# Side-chain edits in a minibinder against a DUF1062 protein

## The starting design

The starting design is a helical minibinder of 88 residues that lies against a DUF1062 domain-containing protein from Paenibacillaceae, mainly through its second and third helices. The target sequence may represent a single domain of that protein.

Target sequence: MSYTIQCQIVAQEPPKVEHHCQACKKSAEFYCSEKFRVNAQQKHIDVWLIYKCVYCDSTWNLPVISRVRIGGIDKNLYQKFMNNDRETAWTYAFQIERLRKLCNSVNTNIKYTTVSKPIKLESGDVTIHLVSPYKFDLRLDKLLVQVLGISRSKLYQMVEGGRIRTKPQVSIKHKIKHDVEITIKGEASNITF

Starting design: SMSEEELEELLADLERVLALIRRYRKTGDERAAAEALQIIQRSMDADEFLIGLHDLFFQVFSGRMDDAEEYAEELIREVEEKIREKRQ

The predicted pose of the binder on its target:
């Protein structure tokens, strides 16, 4: 009668940021290089994630660890910095609220793909759980168009027809942080939300 | 830095995650793995343990449950140690 699926949200890029570029002498877009700068001097470790201007390639360094004593850092974590571990770099690059405090803006229009079992509404009601290694804001309507493989017009018809429920209840145009459960009434259901 | 209360909540979540990983390994119950991912995902606001929690998430997400079990046990010990430090 009803079933649950997991929908994996796979970001294809870390967010870009807008920051003042000293070389260009203006606000410019910077991209995450996925590389760390590590400084181990005077018994302290400083770590930055390197960002680069899209126009002139000059560097802006995002602070990751500031003035931590050498004995206070996990050895495994330190090796991830030294080896430019991509997963570690992306983890810091997706701290969007922190980036907003340090940059002029963060480009939240992040390209992503979805991976799930096929959704068959003729098979009954479906509940969708979102799973992602990196949290970012995304439009619920854009997500559902992609996941269901339908037009925006068809999606809004389903919303108008009471076939889509979210928990917590949010507008279909709302940005979500992967913390929303989505339930969709199957085609055989005569009951709406 | 995390308060003692926040650390206790994280510890409880990790112990639940460990139990779910073990259930998955024993029974193959995919709902246990799904619940584990959801708990880890909501705990990723714990800045002190951000990278460790992300590593655990990725191990469960990719189905590496033997690594995930061992790593969850390690994270639990780290959180317990932090709690003891706060109680001095």
């Amino acid at each position: 009668m009803s079933y649950t699926i997991q929908c994996q949200i796979v970001a294809q890029e870390p967010p870009k940021v807008e920051h003042h570029c000293q070389a260009c002498k203006k606000s410019a877009e910077f991209y995450c290089s996925e590389k760390f700068r590590v400084n181990a001097q005077q018994k302290h470790i400083d770590v930055w994630l390197i960002y680069k201007c899209v126009y002139c390639d000059s560097t802006w360094n995002l602070p990751v660890i500031s003035r931590v004593r050498i004995g206070g850092i996990d050895k495994n974590l330190y090796q991830k910095f030294m080896n430019n571990d991509r997963e570690t770099a992306w983890t810091y690059a997706f701290q969007i609220e922190r980036l907003r405090k340090l940059c002029n803006s963060v480009n939240t229009n992040i390209k992503y793909t979805t991976v799930s079992k096929p959704i068959k509404l003729e098979s009954g009601d479906v509940t969708i759980h979102l799973v992602s290694p990196y949290k970012f804001d995304l439009r619920l309507d854009k997500l559902l168009v992609q996941v269901l493989g339908i037009s925006r017009s068809k999606l809004y018809q389903m919303v108008e027809g009471g076939r889509i429920r979210t928990k917590p209840q949010v507008s279909i145009k709302h940005k979500i942080k992967h913390d929303v459960e989505i339930t969709i009434k199957g085609e055989a259901s005569n009951i709406t939300f | 830095s995390m308060s003692e209360e926040e650390l206790e909540e994280l510890l409880a979540d990790l112990e639940r995650v460990l139990a779910l990983i073990r259930r998955y390994r024993k029974t193959g119950d995919e709902r246990a793995a799904a619940e584990a991912l959801q708990i880890i995902q909501r705990s990723m606001d714990a800045d002190e343990f951000l990278i460790g929690l992300h590593d655990l998430f990725f191990q469960v997400f990719s189905g590496r449950m033997d690594d995930a079990e061992e790593y969850a046990e390690e994270l639990i010990r780290e959180v317990e140690e932090k709690i003891r430090e706060k109680r001095q």

All structures and effects on binding come from computational prediction, not from measurement.

On binder helix 2, Leu37 rests against the target's Val131, and Gln41 hydrogen-bonds to the target backbone. On helix 3, Leu50 and Ile51 meet a helical patch around the target's Thr91, while Asp55 forms a salt bridge with its Lys80. The binder's His54, Phe57 and Phe58 gather around Pro133 in a target loop, and its Phe61 reaches the target's strand residues Gln8 and Val131.

## Phe57 to Met

The predicted effect of Phe57 to Met on binding is detrimental. The phenyl ring lies against the target's Val131, Ser132 and Pro133, whereas the variant cannot be placed reliably. A flexible chain may be a poor substitute for a flat, nonpolar ring, and Phe57 stays.

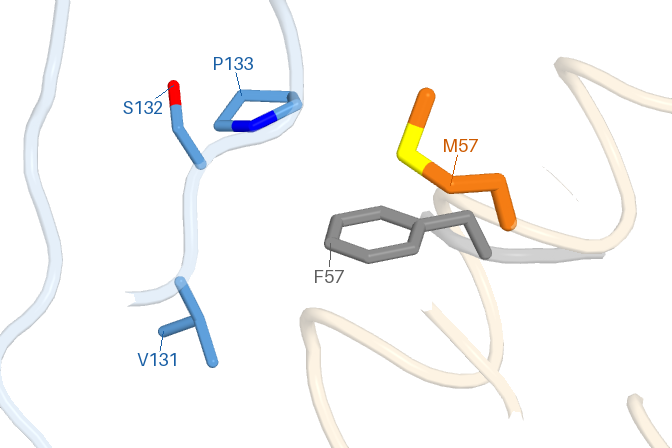
Phe57 to Met, with the old side chain in gray, the new one in orange and the target's Val131, Ser132 and Pro133 in blue. Throughout, dashed lines are the polar contacts of just the one model drawn; some don't hold up in repeat predictions, and the text doesn't count them.

## Phe58 to Asn

With Phe58 to Asn installed on helix 3, the design is expected to be a far superior binder. Phenylalanine touches the target's Glu87 and Pro133, and asparagine keeps only Glu87. A small amide plausibly suits this charged neighbor better than a hydrophobic ring does, although the contacts hardly explain so large a gain: the binder's His54 and Phe57 lose some packing, and its Asp55 comes near the like charge of Glu87. The edit is carried forward.

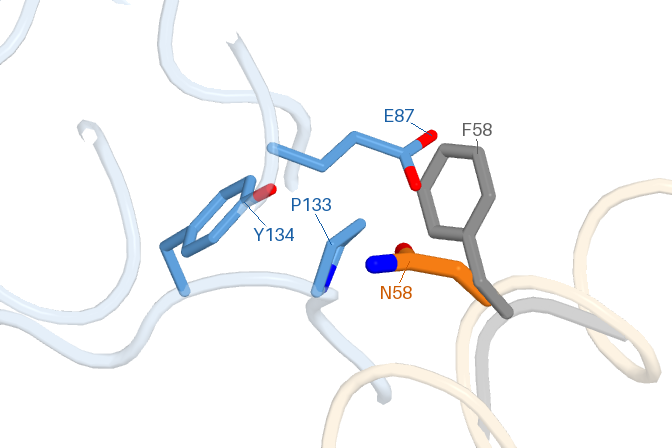
Phe58 to Asn beside the target's Glu87, Pro133 and Tyr134.

## Lys26 to Arg, Phe61 to Met and Glu74 to Arg

Modeled here are Lys26 to Arg, Phe61 to Met and Glu74 to Arg, which together appear to impair binding severely. Position 26, on helix 1, has no lasting target contact in either form. Met61 keeps the target's Gln8 but trades Pro133 for Val131, and Arg74, on helix 4, gains a salt bridge to the target's Asp74. Losing the ring at position 61 may be the cost, but that edit is not isolated. None is kept.

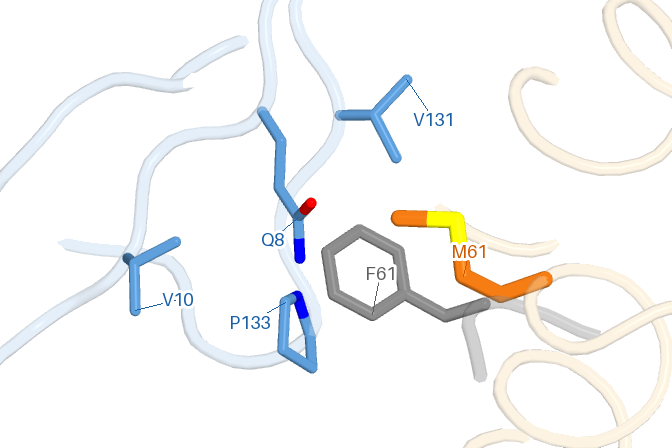
Phe61 to Met among the target's Gln8, Val10, Val131 and Pro133.

## Gln38 to Phe, Asp47 to Thr and Asn58 to Gln

Against a variant with Gln38 to Phe, Asp47 to Thr and Asn58 to Gln, the best design so far holds a large predicted advantage. On helix 2, Gln38 hydrogen-bonds to the backbone of the target's Leu130 and touches Val131, whereas Phe38 meets the target's Asp179. Loop position 47 only grazes the target's Gln95 either way, and the longer amide at position 58 loosens the contact with its Glu87. The edits at 38 and 58 are both plausible causes.

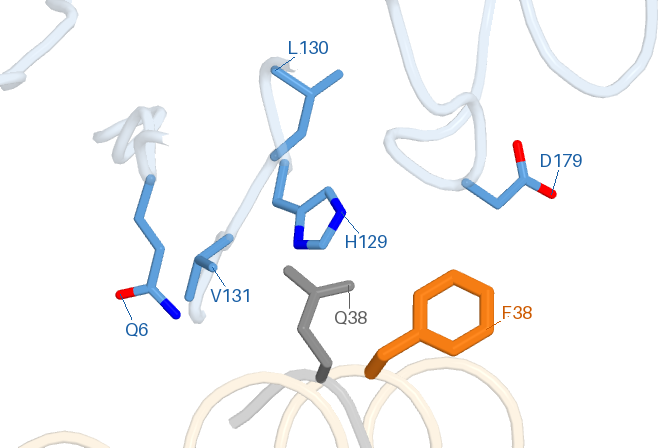
Gln38 to Phe near the target's Leu130, Val131 and Asp179.

## Gln38 to Asn

The computed effect of Gln38 to Asn is unfavorable. Shorter by a methylene group, asparagine only brushes the target's Leu130, giving up both the hydrogen bond and the contact with Val131. The penalty may come from leaving a polar amide at the interface without a partner. Gln38 remains.

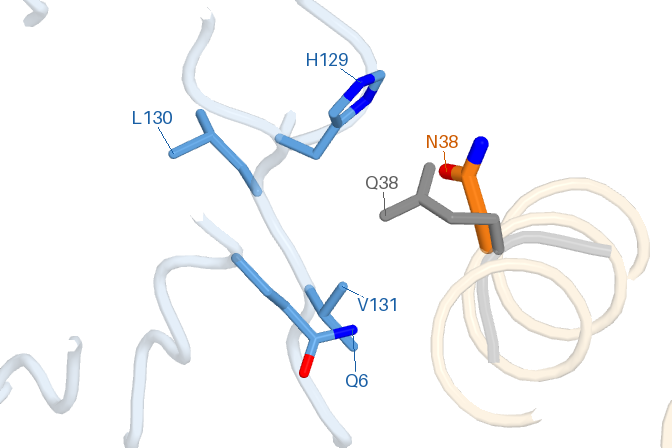
Gln38 to Asn with the target's Gln6, His129, Leu130 and Val131.

## Phe57 to His

With Phe57 to His in place, the design is predicted to be a much inferior binder. Phe57 sits against the target's Ser132 and Pro133, but the variant yields no dependable binding arrangement. Histidine is aromatic yet smaller and more polar, which suggests that a ring alone is not enough. The edit is dropped.

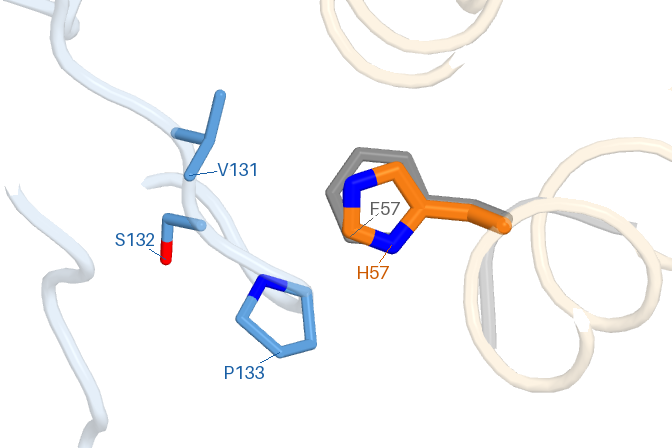
Phe57 to His, laid onto the earlier design's pose, beside the target's Val131, Ser132 and Pro133.

## Gln38 to Val

The edit modeled in this case is Gln38 to Val, and it appears to leave binding essentially unaffected. Valine loses the hydrogen bond to the target's Leu130 and only skims its Gln6, His129 and Val131. That bond therefore seems dispensable, and valine may fare better than asparagine because its side chain has no polar group to satisfy. The best design so far retains Gln38.

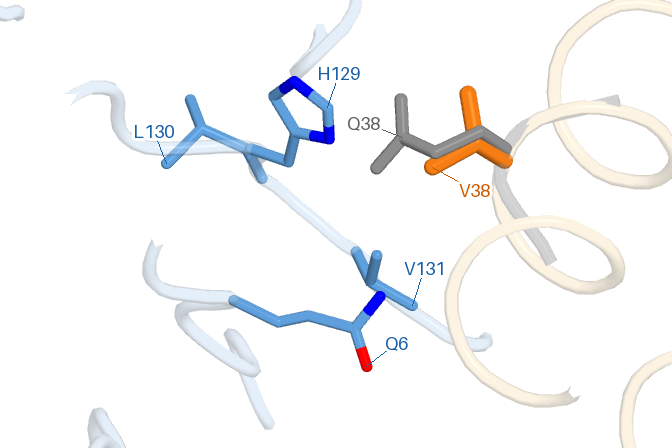
Gln38 to Val near the target's Gln6, His129, Leu130 and Val131.

## Ile51 to Val, Asp55 to Asn and Phe57 to Tyr

Comparing Ile51 to Val, Asp55 to Asn and Phe57 to Tyr with the best design so far puts the variant at a large predicted disadvantage. These helix 3 edits shorten a side chain that contacts the target's Leu77, Lys80, Thr91 and Tyr92, remove the charge paired with Lys80, and add a hydroxyl to the ring beside its Pro133. Any of them could matter, and the variant's position is too uncertain to reveal new contacts. All are discarded.

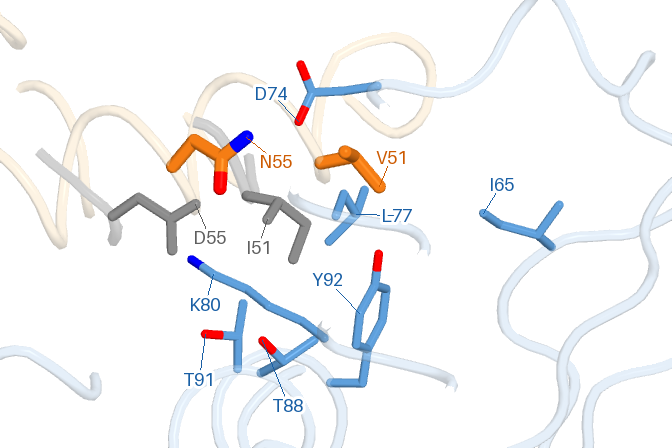
Ile51 to Val and Asp55 to Asn, with target residues including Leu77, Lys80, Thr91 and Tyr92.

## Ala34 to Glu, Glu74 to Arg and Glu78 to Leu

The joint effect of Ala34 to Glu, Glu74 to Arg and Glu78 to Leu on predicted binding is favorable. On helix 2, residue 34 keeps the hydrogen bond between its backbone and the target's Gln6, and the longer side chain now also leans on Gln6. Arg74 pairs with the target's Asp74, while position 78 on helix 4 has no stable contact before or after. The same salt bridge appeared in an earlier losing variant, so it does not guarantee a gain. The edits are carried forward together, with none individually credited.

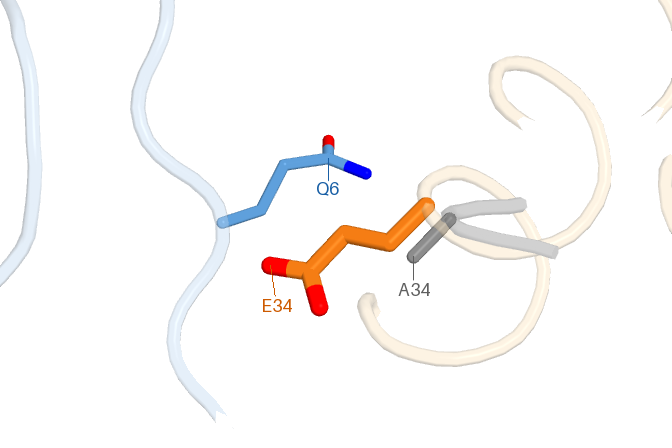
Ala34 to Glu beside the target's Gln6.

## Glu34 to Arg, Asn58 to Gln and Phe61 to Met

Carrying Glu34 to Arg, Asn58 to Gln and Phe61 to Met, the design is expected to bind far more poorly. Beforehand, Glu34 engages the target's Gln6, Asn58 its Glu87 and Tyr134, and Phe61 its Gln8, Val10 and Pro133. Afterward, no trustworthy placement emerges. Gln58 and Met61 each recur from an earlier losing variant, which casts suspicion on them, although the charge reversal at position 34 could also contribute. None is adopted.

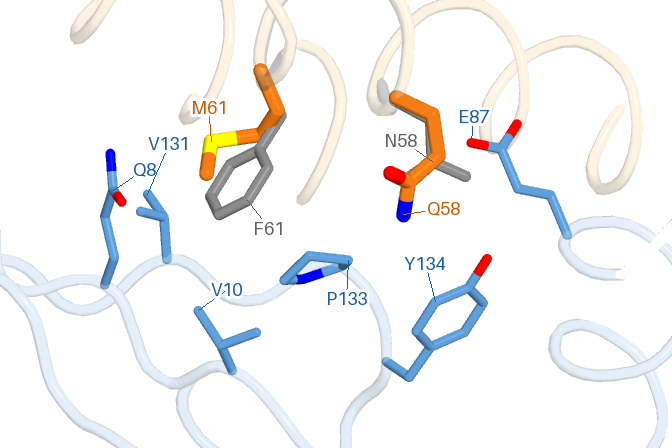
Asn58 to Gln and Phe61 to Met, laid onto the earlier design's pose, near the target's Gln8, Val10, Glu87, Pro133 and Tyr134.

## Ser62 to Tyr

When Ser62 to Tyr is modeled, it appears to enhance binding. Serine at this helix 3 position makes no persistent contact, whereas tyrosine lightly reaches the target's Glu87 and Pro133. The binder's Asn58 also gains a hydrogen bond to Glu87, and its Asp55 no longer lies near that like charge. The benefit may thus be partly indirect, arising from a better arrangement around the target's carboxylate. Tyr62 is kept.

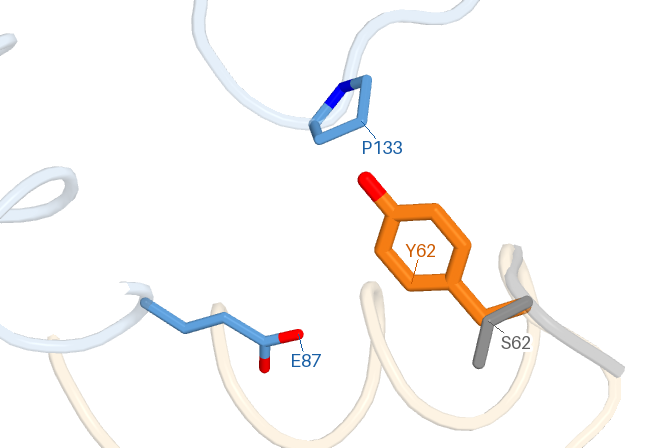
Ser62 to Tyr next to the target's Glu87 and Pro133.

## Asn58 to Ser

Between Asn58 to Ser and the best design so far, the predicted advantage goes to the latter. Asparagine hydrogen-bonds to the target's Glu87 and Tyr134, while serine retains only a glancing contact with Glu87. Serine is probably too short to bridge these partners, so reach seems to matter along with polarity.

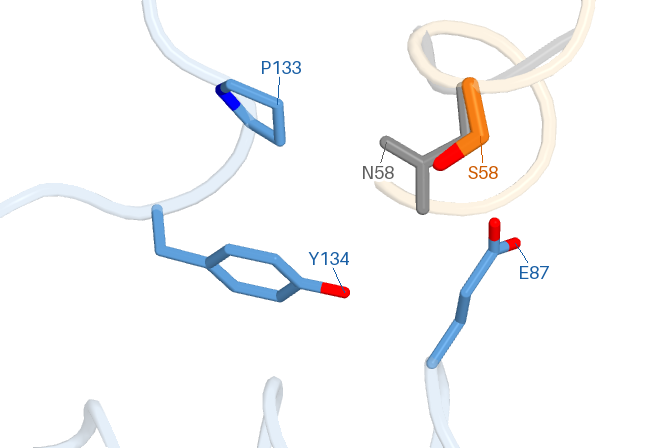
Asn58 to Ser with the target's Glu87, Pro133 and Tyr134.

## Glu34 to Pro

The predicted effect of Glu34 to Pro is roughly neutral. Proline gives up the packing against the target's Gln6 but preserves the backbone hydrogen bond to it, presumably through the carbonyl, since proline has no amide hydrogen. A negative charge thus seems unnecessary here, although Glu34 stays in the design.

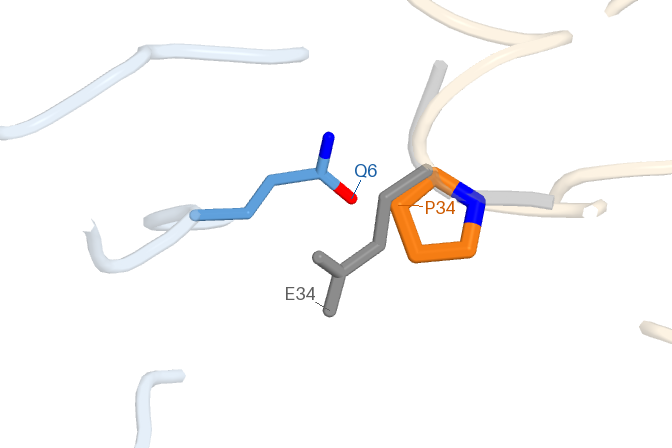
Glu34 to Pro beside the target's Gln6.

## Glu34 to Thr

With Glu34 to Thr installed, the design is predicted to be an inferior binder. Threonine still touches the target's Gln6, but the backbone hydrogen bond disappears, as does the contact between the binder's Gln41 and the target's Val131. A beta-branched residue may shift how helix 2 sits. The edit is not retained.

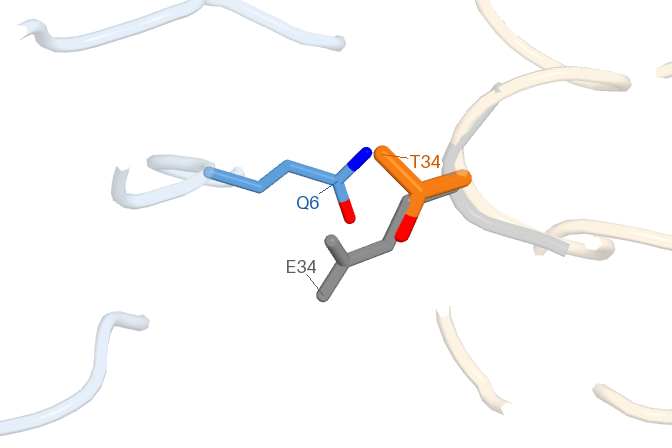
Glu34 to Thr next to the target's Gln6.

## Leu37 to Ala

Modeling Leu37 to Ala indicates impaired binding. Leucine only grazes the target's Gln6 and Val131, and alanine keeps just the faint contact with Val131. That target residue also loses the binder's Gln41 and meets its Phe57 and Phe61 instead. Leucine's bulk may therefore help seat the helices despite its light contacts, and Leu37 stays.

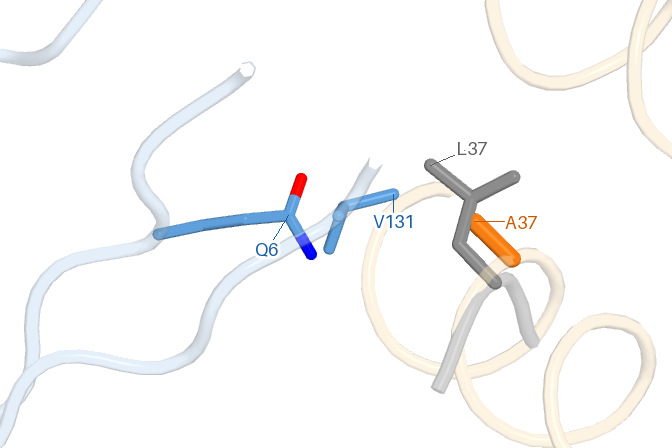
Leu37 to Ala near the target's Gln6 and Val131.

## Glu30 to Tyr, Arg31 to Glu and Leu37 to Glu

Set against Glu30 to Tyr, Arg31 to Glu and Leu37 to Glu, the best design so far has a large computed advantage. These helix 2 edits remove the charge paired with the target's Lys117, reverse a charge near its Thr4, and introduce a carboxylate where leucine approached the nonpolar Val131. The variant has no well-defined placement, so the causes cannot be separated, and the edits are discarded.

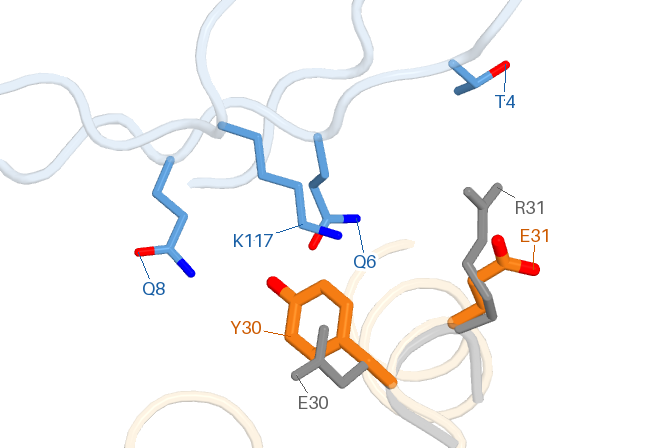
Glu30 to Tyr and Arg31 to Glu, laid onto the earlier design's pose, with the target's Thr4, Gln6, Gln8 and Lys117.

## The final design

The best design overall combines Ala34 to Glu, Phe58 to Asn, Ser62 to Tyr, Glu74 to Arg and Glu78 to Leu. It is predicted to bind far better than the starting design, and its interface is modeled with confidence.

Final design: SMSEEELEELLADLERVLALIRRYRKTGDERAAEEALQIIQRSMDADEFLIGLHDLFNQVFYGRMDDAEEYAERLIRLVEEKIREKRQ

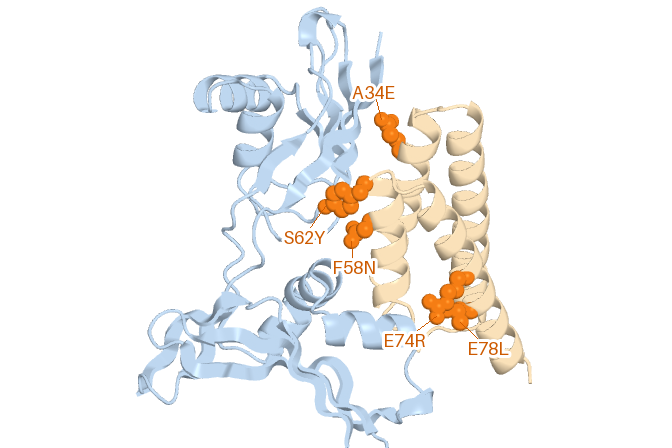
The final complex, with the target in pale blue, the binder in pale orange and the side chains that differ from the start as orange spheres.

## What the target wants from a binder

The predictions favor a helix 3 that matches nonpolar and polar patches separately. The binder's Leu50 and Ile51 cover the target's Thr91 and Tyr92, and phenylalanines at 57 and 61 lie against its Pro133, with the firmer evidence at 57. Near the target's Glu87, the preference is for asparagine at binder position 58 and tyrosine at 62.

On helix 2, the favored design has leucine's bulk at 37, Gln41 bonded to the target backbone, and a residue at 34 that preserves the backbone hydrogen bond to the target's Gln6. Position 38 accepts glutamine or valine. Salt bridges join the binder's Glu30, Asp55, Arg64 and Arg74 to the target's Lys117, Lys80, Glu87 and Asp74, respectively, although none is tested alone.

The predictions disfavor methionine or histidine at binder position 57, phenylalanine or serine at 58, threonine at 34, alanine at 37 and asparagine at 38. Glutamine at 58 and methionine at 61 also warrant caution, though they appear only alongside other edits.